Engineer: The target is a putative nucleotidyltransferase from Bacteroidota: MEIINIHTKTLERLCQKYSVKRMYVFGSVTTPLFTQESDLDFLIDFDDKLDFATYANNFFLLQEELSNLFHRKIDLITEKSLRNPYLIESINASKKMIYGSE

The starting antibody Fv, numbered sequentially along each chain, is: VH: QVHLEESGGGLVKPGGSLRLSCVASGFTFSSYSMSWIRQAPGKGLEWLSYINPDSDHISNADSMKGRFTISRDNARSSLYLQVHSLRVEDTAVYYCARILFLKSKNSEYFDHWGQGTLVTVSS VL: QSALTQPPSASGTPGQRVTISCSGSSSNILFYSVHWYQQLPGTAPKLLIYSNNNRPSGVPDRFSGSRSGTSASLAISGLRSEDEADYYCAAFDFLLDGHVFGTGTKVTVL

Here is the predicted structure of the unmutated complex.
């Protein structure tokens, strides 16, 4: 979690820039198993008012900016893309909100 | 360990019907989503259908709607594909596959495949 | 129906690096992980790479994958004769509410 906390202000600016309503981290970064070689896993929900073209463009650009910020592999997942209930349960068990509100 | 065995293929005339079966062993079949995938001779892979463990979420490729019905019998560890109104272009090897997910990604993938069963539609 | 686009063939001599592209769209690869399957002649497909860049147990580390934007790539370094096979990418597509496979690439070892 410390690698996330260092960049709190930058992450807030990126979320505002790309109309992200909520951002979470999940997976290894929330556990003692996190290493310098671990991927960073983000779950986001965009503003409901975005048309699809803007939604897709913002997703692509946000993924690039997160990769540049952290200099490692980034898995960016939207809440709308999740379909499997077992995966959703696993993410919900480990996720920690880093931007937005309940 | 994980084993999937398809059966029920064969030679059939256009307009005919077949029921394909896939018997699973080496894992708890009732806990896994399953798919059917086919491959025409000399062609690529084509996803056909998906069914979740409880059979309450089924998805079919557009090309299969109305003619193919996926089902399962968890007590017999078996997956089925009922195929109707067969056409020559349905000639293919039909595979069953087990679906798996990973915690860190929104991924579904086919981690184990059967050997396939050949369906030949010829007049 | 819809397919991810792959080159129909690729070739190399033993020891060379071969790459296979997989082109998709914003309805599939942009949002969903890419998986790769190897099909040796006369056999069923086998999982080769899952979730973009992960190798199942038993797959050599000379196989690697990547995803960027709407495209993905499989690389085979140190090409060997046993790598002669067909290779397929796959991803979920939310418009189809289902999976799509790539058109397939035949790798030939010269």
């Amino acid at each position: 979690m410390e690698i996330i906390n260092i960049h709190t202000k930058t992450l807030e600016r990126l979320c505002q820039k790309y109309s992200v309503k909520r951002m979470y981290v999940f997976g290894s970064v929330t556990t003692p198993l996190f290493t310098q070689e671990s991927d960073l896993d983000f779950l986001i929900d965009f503003d409901d008012k975005l048309d699809f073209a803007t939604y897709a463009n913002n997703f692509f650009l946000l993924q690039e900016e997160l990769s540049n910020l952290f200099h490692r592999k980034i898995d960016l997942i939207t809440e709308k893309s999740l379909r499997n209930p077992y995966l959703i349960e696993s993410i919900n068990a480990s996720k920690k909100m880093i931007y937005g509100s309940e | 360990q994980v084993h999937l065995e398809e059966s029920g293929g064969g030679l059939v005339k256009p307009g005919g019907s077949l029921r394909l079966s896939c018997v699973a062993s080496g894992f708890t079949f009732s806990s896994y989503s399953m798919s059917w995938i086919r491959q025409a001779p000399g062609k690529g892979l084509e996803w056909l259908s998906y069914i979740n463990p409880d059979s309450d979420h089924i998805s079919n490729a557009d090309s299969m709607k109305g003619r193919f019905t996926i089902s399962r019998d968890n007590a017999r560890s078996s997956l089925y594909l009922q195929v109707h109104s067969l056409r020559v272009e349905d000639t293919a090897v039909y595979y069953c596959a087990r679906i798996l997910f990973l915690k860190s990604k929104n991924s579904e993938y086919f981690d184990h495949w059967g050997q396939g069963t050949l369906v030949t539609v010829s007049s | 129906q819809s397919a991810l686009t792959q080159p129909p063939s690729a070739s190399g001599t033993p020891g060379q690096r071969v790459t296979i592209s997989c082109s998709g769209s914003s309805s599939n690869i942009l949002f969903y992980s890419v998986h790769w399957y190897q099909q040796l002649p006369g056999t069923a497909p086998k999982l080769l790479i899952y979730s973009n860049n992960n190798r199942p147990s038993g797959v050599p580390d000379r196989f690697s994958g990547s995803r960027s934007g709407t495209s993905a790539s499989l690389a085979i370094s140190g090409l060997r004769s046993e790598d002669e096979a067909d290779y397929y990418c796959a991803a979920f597509d939310f418009l189809l509410d289902g999976h799509v496979f790539g058109t397939g690439t035949k790798v030939t070892v010269l």

What does the site look like?

Analyst: Light CDR-L1 covers a hydrophobic helical patch around target F52, Y55, A56, F59 and F60. Heavy CDR-H3 reaches target D75, I77, S81 and N84, while light CDR-L3 meets target R83. All structures and binding effects here are computed, not measured in a laboratory.

Engineer: Heavy L102, in CDR-H3, only grazes target L87. Would L102H help or hurt the interaction?

Analyst: Help, greatly, the prediction says. Histidine also just grazes L87, so the contacts don't explain it. This variant becomes the parent.

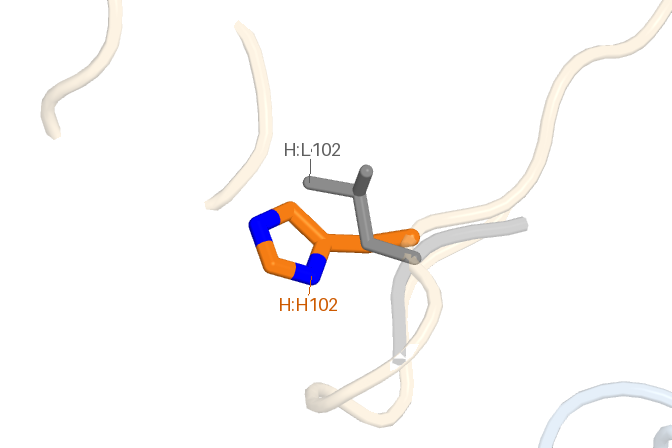
Heavy L102H, with the old side chain gray and the new one orange; target residues, blue in these close-ups, are too distant to appear. In every panel, a dashed line is a polar contact in that particular model; the text counts only contacts that most of the models share.

Engineer: Heavy E108 bonds with target R83 and N84, light F31 fills the hydrophobic patch, light D97 pairs with R83, and light P56 makes no lasting contact. Would heavy E108D with light F31L, P56A and D97N tighten or loosen the grip?

Analyst: Loosen it sharply, as modelled. The antibody shifts pose, putting light L31 against target F34 and T35 and heavy D108 at target H71. Losing the ring and the salt bridges together may unseat it.

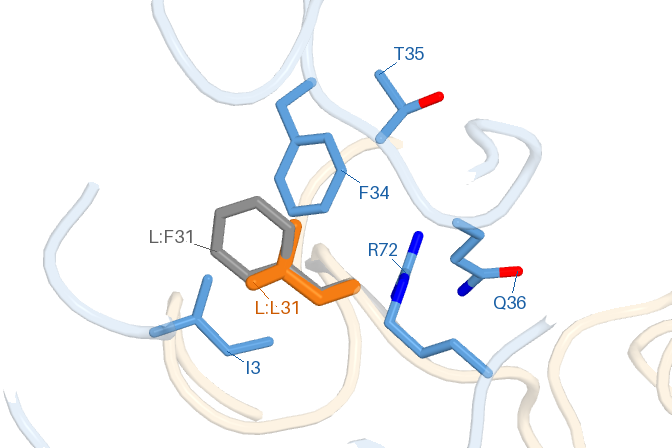
Light F31L near target F34, T35 and R72, with the old binder laid onto the new pose.

Engineer: Heavy S104 skims target F26, heavy K105 pairs with target D39, light L30 lies on the patch, and light Y32 hydrogen-bonds to target S81's backbone. Does a variant with heavy S104V and K105Y plus light L30F and Y32H lose affinity?

Analyst: Yes, much of its predicted affinity. No reliable pose emerges, so no single mutation can be blamed.

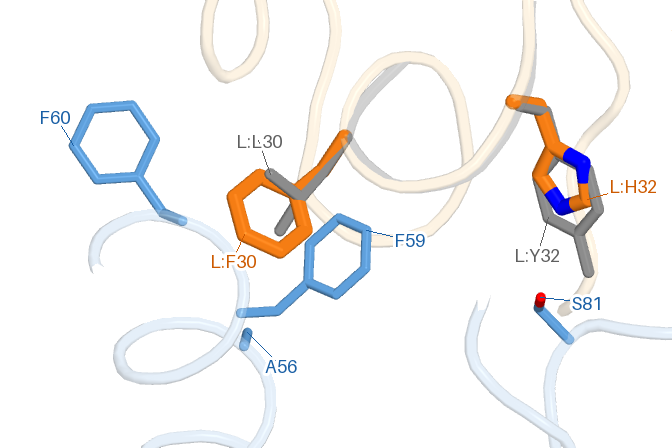
Light L30F and Y32H on the parent's pose, beside target A56, F59, F60 and S81.

Engineer: Heavy F101 rests against target N84 and Y86, heavy N106 hydrogen-bonds to target S81, and light N53 brushes target K73. How would you describe the impact of heavy F101L, N106H and E108M with light N53D?

Analyst: Strongly negative, by prediction, and the placement is uncertain. Disturbing several CDR-H3 contacts at once, including E108's salt bridge, is a plausible cause.

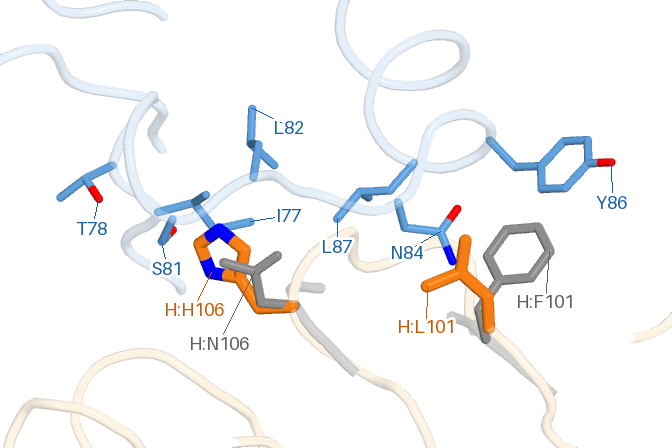
Heavy N106H and F101L on the parent's pose, near target I77, S81, N84 and Y86.

Engineer: Heavy S104 lightly touches target F26, D41, I77 and L87. What happens if we go with S104T?

Analyst: Predicted binding improves. Threonine settles against F26, probably adding nonpolar contact through its methyl while keeping a hydroxyl. This is the new parent.

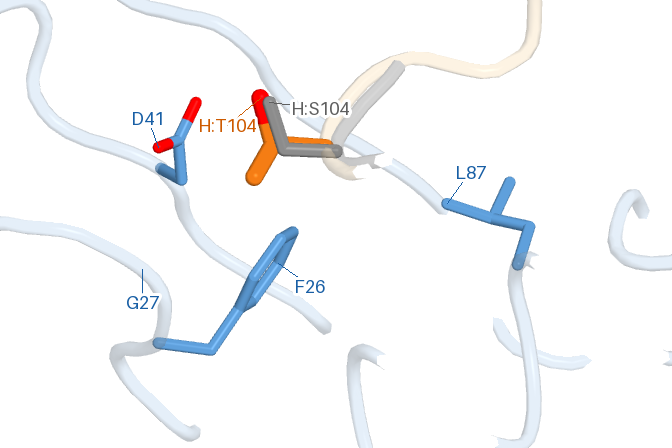
Heavy S104T among target F26, D41 and L87.

Engineer: Heavy K105 forms a salt bridge with target D39 and lies along target D75. Is binding lost with K105F?

Analyst: Yes, computed binding declines steeply. Phenylalanine still meets D75, but the salt bridge is gone, and small gains elsewhere don't compensate. This acidic spot seems to want a positive charge.

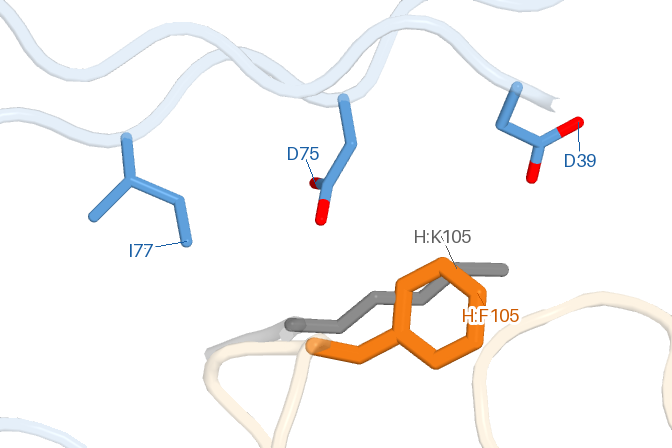
Heavy K105F beside target D39, D75 and I77.

Engineer: Heavy H57 sits clear of the target, F101 meets N84 and Y86, H102 grazes L87, and K105 pairs with D39. Would heavy H57F, F101P, H102Y and K105F help or hurt?

Analyst: Hurt badly, the model predicts, and it cannot place the antibody with confidence. K105F is already costly alone, so the others remain unjudged.

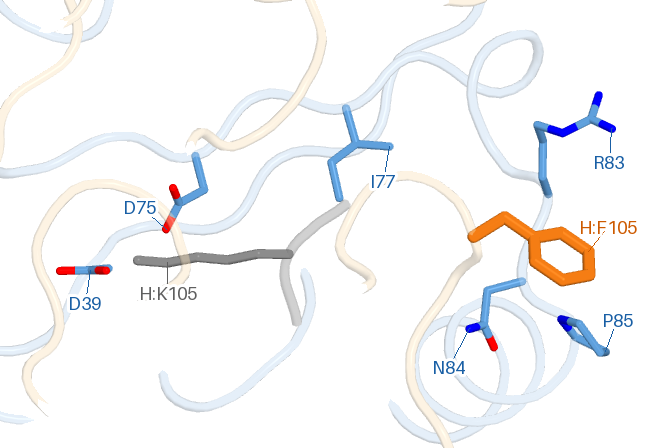
Heavy K105F on the parent's pose, near target D39, D75 and I77.

Engineer: Heavy T104 contacts target F26, while light S26 contacts F52, N53 brushes K73 and D97 pairs with R83. Would heavy T104E with light S26E, N53F and D97N tighten or loosen the grip?

Analyst: Loosen it considerably, in the prediction. Light E26 and F53 make contacts, but heavy E104 sits near the like charge of target D41, and light N97 loses the salt bridge. Both electrostatic changes probably cost something.

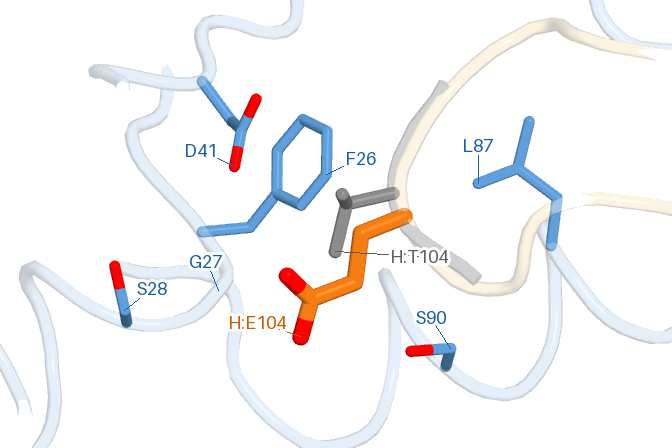
Heavy T104E near target F26, D41 and L87.

Engineer: Light F31 touches target F52, Y55, A56, F59 and T78. Heavy H102 and light N53 make glancing contacts, and light H99 none that persists. Does heavy H102S with light F31L, N53Y and H99D lose affinity?

Analyst: Yes, predicted affinity is lost. Light L31 keeps only Y55 and F59, and heavy T104 leaves target F26. Heavy S102 gains a backbone hydrogen bond to target N84, and light Y53 leans on K73. Leucine may underfill the patch, though it isn't tested alone.

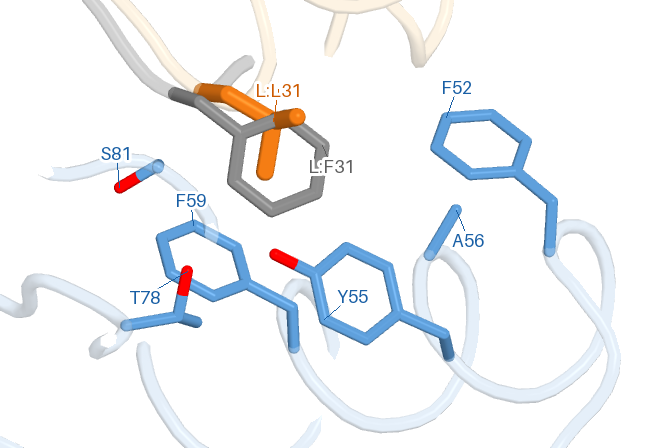
Light F31L against target F52, Y55, A56, F59 and T78.

Engineer: Light P56, in CDR-L2, stays off the target. How would you describe the impact of P56A?

Analyst: Negligible, by prediction. Alanine doesn't engage the target either, which likely explains it. The parent stays.

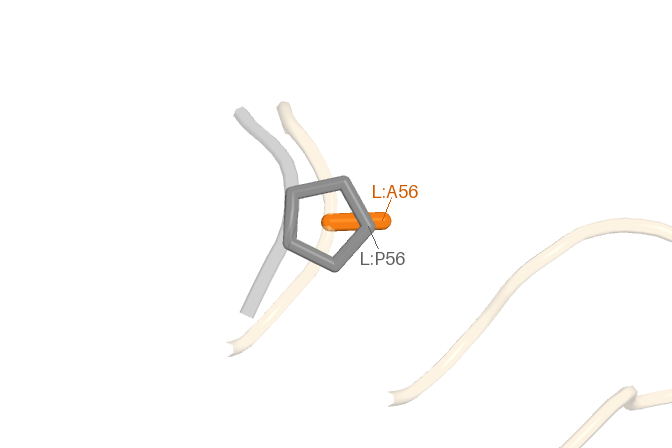
Light P56A, with no target residue close enough to draw.

Engineer: Light F92, in CDR-L3, lies against target R83. What happens with F92D?

Analyst: Modelled binding gets much weaker. Despite its opposite charge, aspartate hardly reaches R83. The arginine seems to prefer a broad ring here, perhaps for cation–π contact.

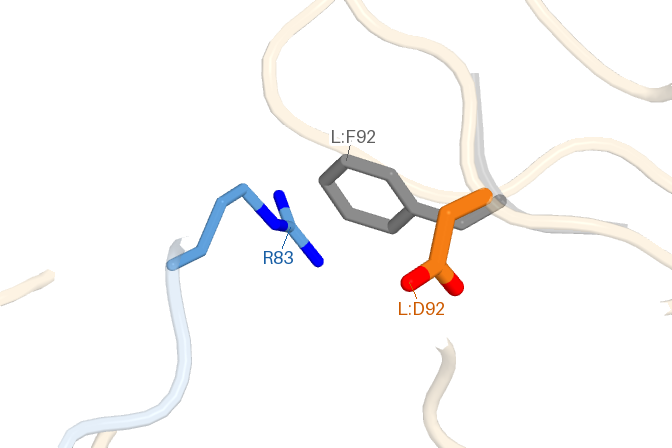
Light F92D beside target R83.

Engineer: Heavy K103's backbone bonds to target S90, heavy N106 and light Y32 bond to target S81, and light F92 covers R83. Is binding lost with heavy K103Y and N106H plus light Y32R and F92L?

Analyst: Yes, predicted binding falls a long way, with no trustworthy pose. Replacing the S81 partners and the ring at R83 together may be too disruptive.

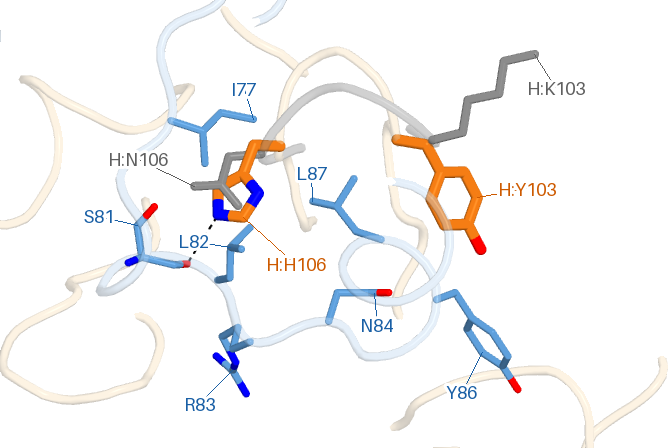
Heavy N106H and K103Y near target I77, S81, N84 and Y86.

Engineer: Heavy S31, heavy L100 and light H99 lack stable contacts, and light N53 brushes target K73. Would heavy S31K and L100N with light N53S and H99Y help or hurt?

Analyst: Help, according to the model. Light S53 hydrogen-bonds to K73, and heavy Y50 now bonds to target R83. Heavy K31 skims target Y86, light Y99 skims R83, and heavy N100 stays clear. The new bonds may outweigh heavy K105 nearing the like charge of K73. No mutation earns the credit alone, and all four enter the parent.

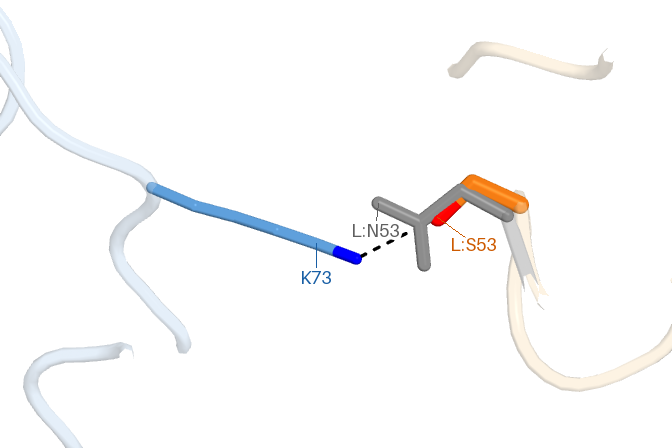
Light N53S beside target K73.

Engineer: Light F92 still lies against target R83. Would F92Y tighten or loosen the grip?

Analyst: Neither, the prediction suggests. Tyrosine keeps the contact and adds a hydrogen bond to R83, so the ring is probably what matters. The parent keeps phenylalanine.

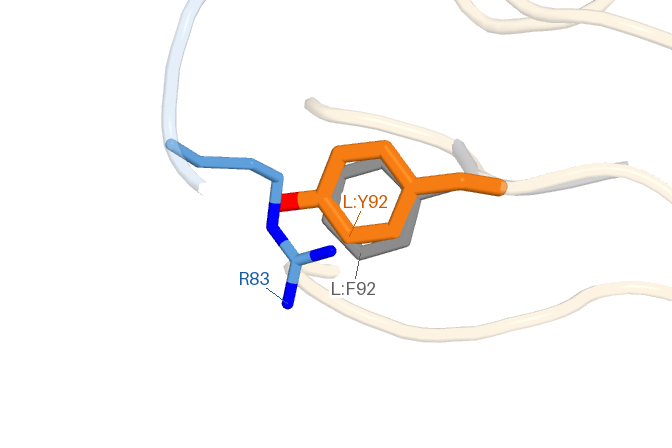
Light F92Y beside target R83.

Engineer: Heavy T104 meets target F26, light F31 fills the patch, light S51 grazes target K73, and light F94 meets target F52. Does heavy T104S with light F31L, S51T and F94W lose affinity?

Analyst: Yes, the expected loss is large. Light W94 keeps F52, but L31 again holds only Y55 and F59, and T51 leaves K73. Heavy S104 merely skims F26, and heavy Y50 loses R83. Thinner packing is a likely contributor.

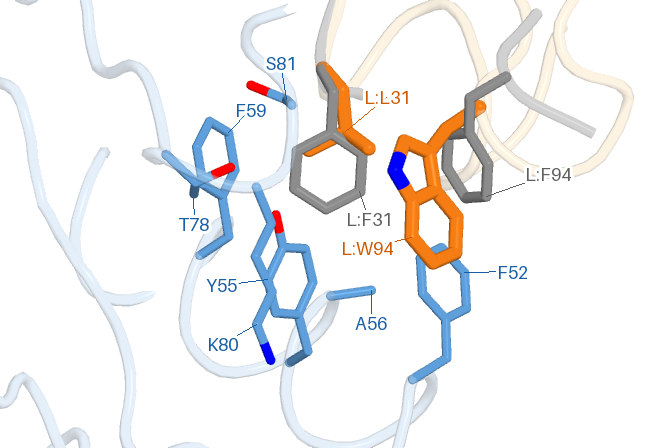
Light F31L and F94W near target F52, Y55, F59 and T78.

Engineer: Heavy T104 contacts target F26, heavy N106 and light Y32 bond to target S81, and light F92 covers R83. How would you describe the impact of heavy T104I and N106T with light Y32F and F92Y?

Analyst: Very negative, as computed, with no dependable pose. F92Y is neutral alone, which points toward the others, perhaps through disturbed hydrogen bonding at S81.

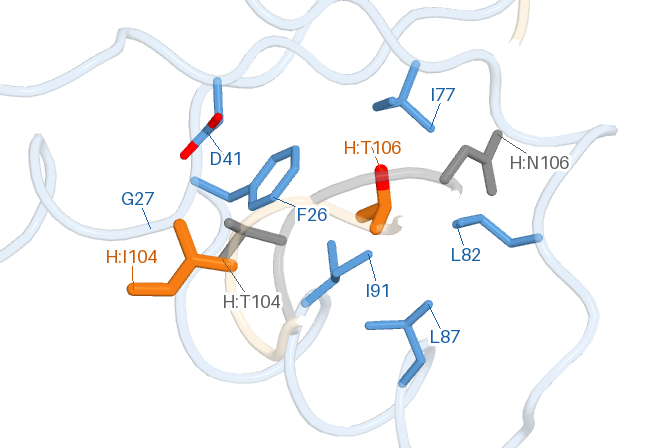
Heavy N106T and T104I on the parent's pose, near target F26, D41, I77 and L87.

Engineer: Which design is best overall?

Analyst: The one carrying heavy S31K, L100N, L102H and S104T with light N53S and H99Y. Its predicted binding is far better than the start's, with a confidently modelled interface: VH: QVHLEESGGGLVKPGGSLRLSCVASGFTFSKYSMSWIRQAPGKGLEWLSYINPDSDHISNADSMKGRFTISRDNARSSLYLQVHSLRVEDTAVYYCARINFHKTKNSEYFDHWGQGTLVTVSS VL: QSALTQPPSASGTPGQRVTISCSGSSSNILFYSVHWYQQLPGTAPKLLIYSNSNRPSGVPDRFSGSRSGTSASLAISGLRSEDEADYYCAAFDFLLDGYVFGTGTKVTVL

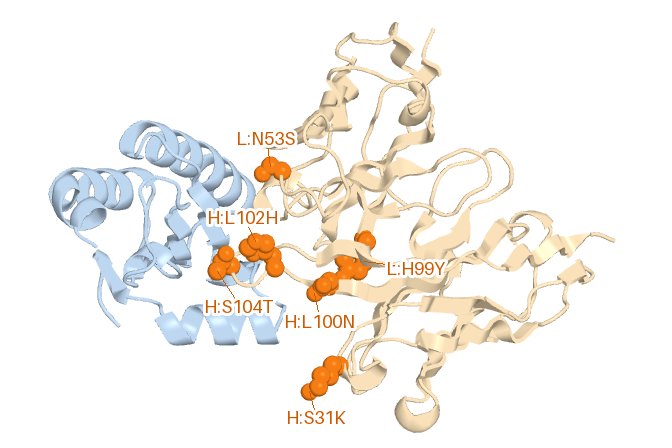
The final complex, with the target pale blue, the binder pale orange and side chains that differ from the start as orange spheres.

Engineer: What does this target want from a binder?

Analyst: The predictions favor an aromatic ring at light 92 against target R83, lysine at heavy 105 by target D39, threonine at heavy 104 against target F26, and, for unclear reasons, histidine over leucine at heavy 102.

Combined mutations give weaker evidence for keeping light L30 and F31 on the hydrophobic patch, heavy F101 against target N84 and Y86, heavy N106 and light Y32 bonding to target S81, and the acidic heavy E108 and light D97 near R83. Serine at light 53 appears to suit target K73.

The predictions argue against aspartate at light 92 and phenylalanine at heavy 105 and, less firmly, against shrinking light F31, placing an acid near target D41, or replacing several established contacts at once.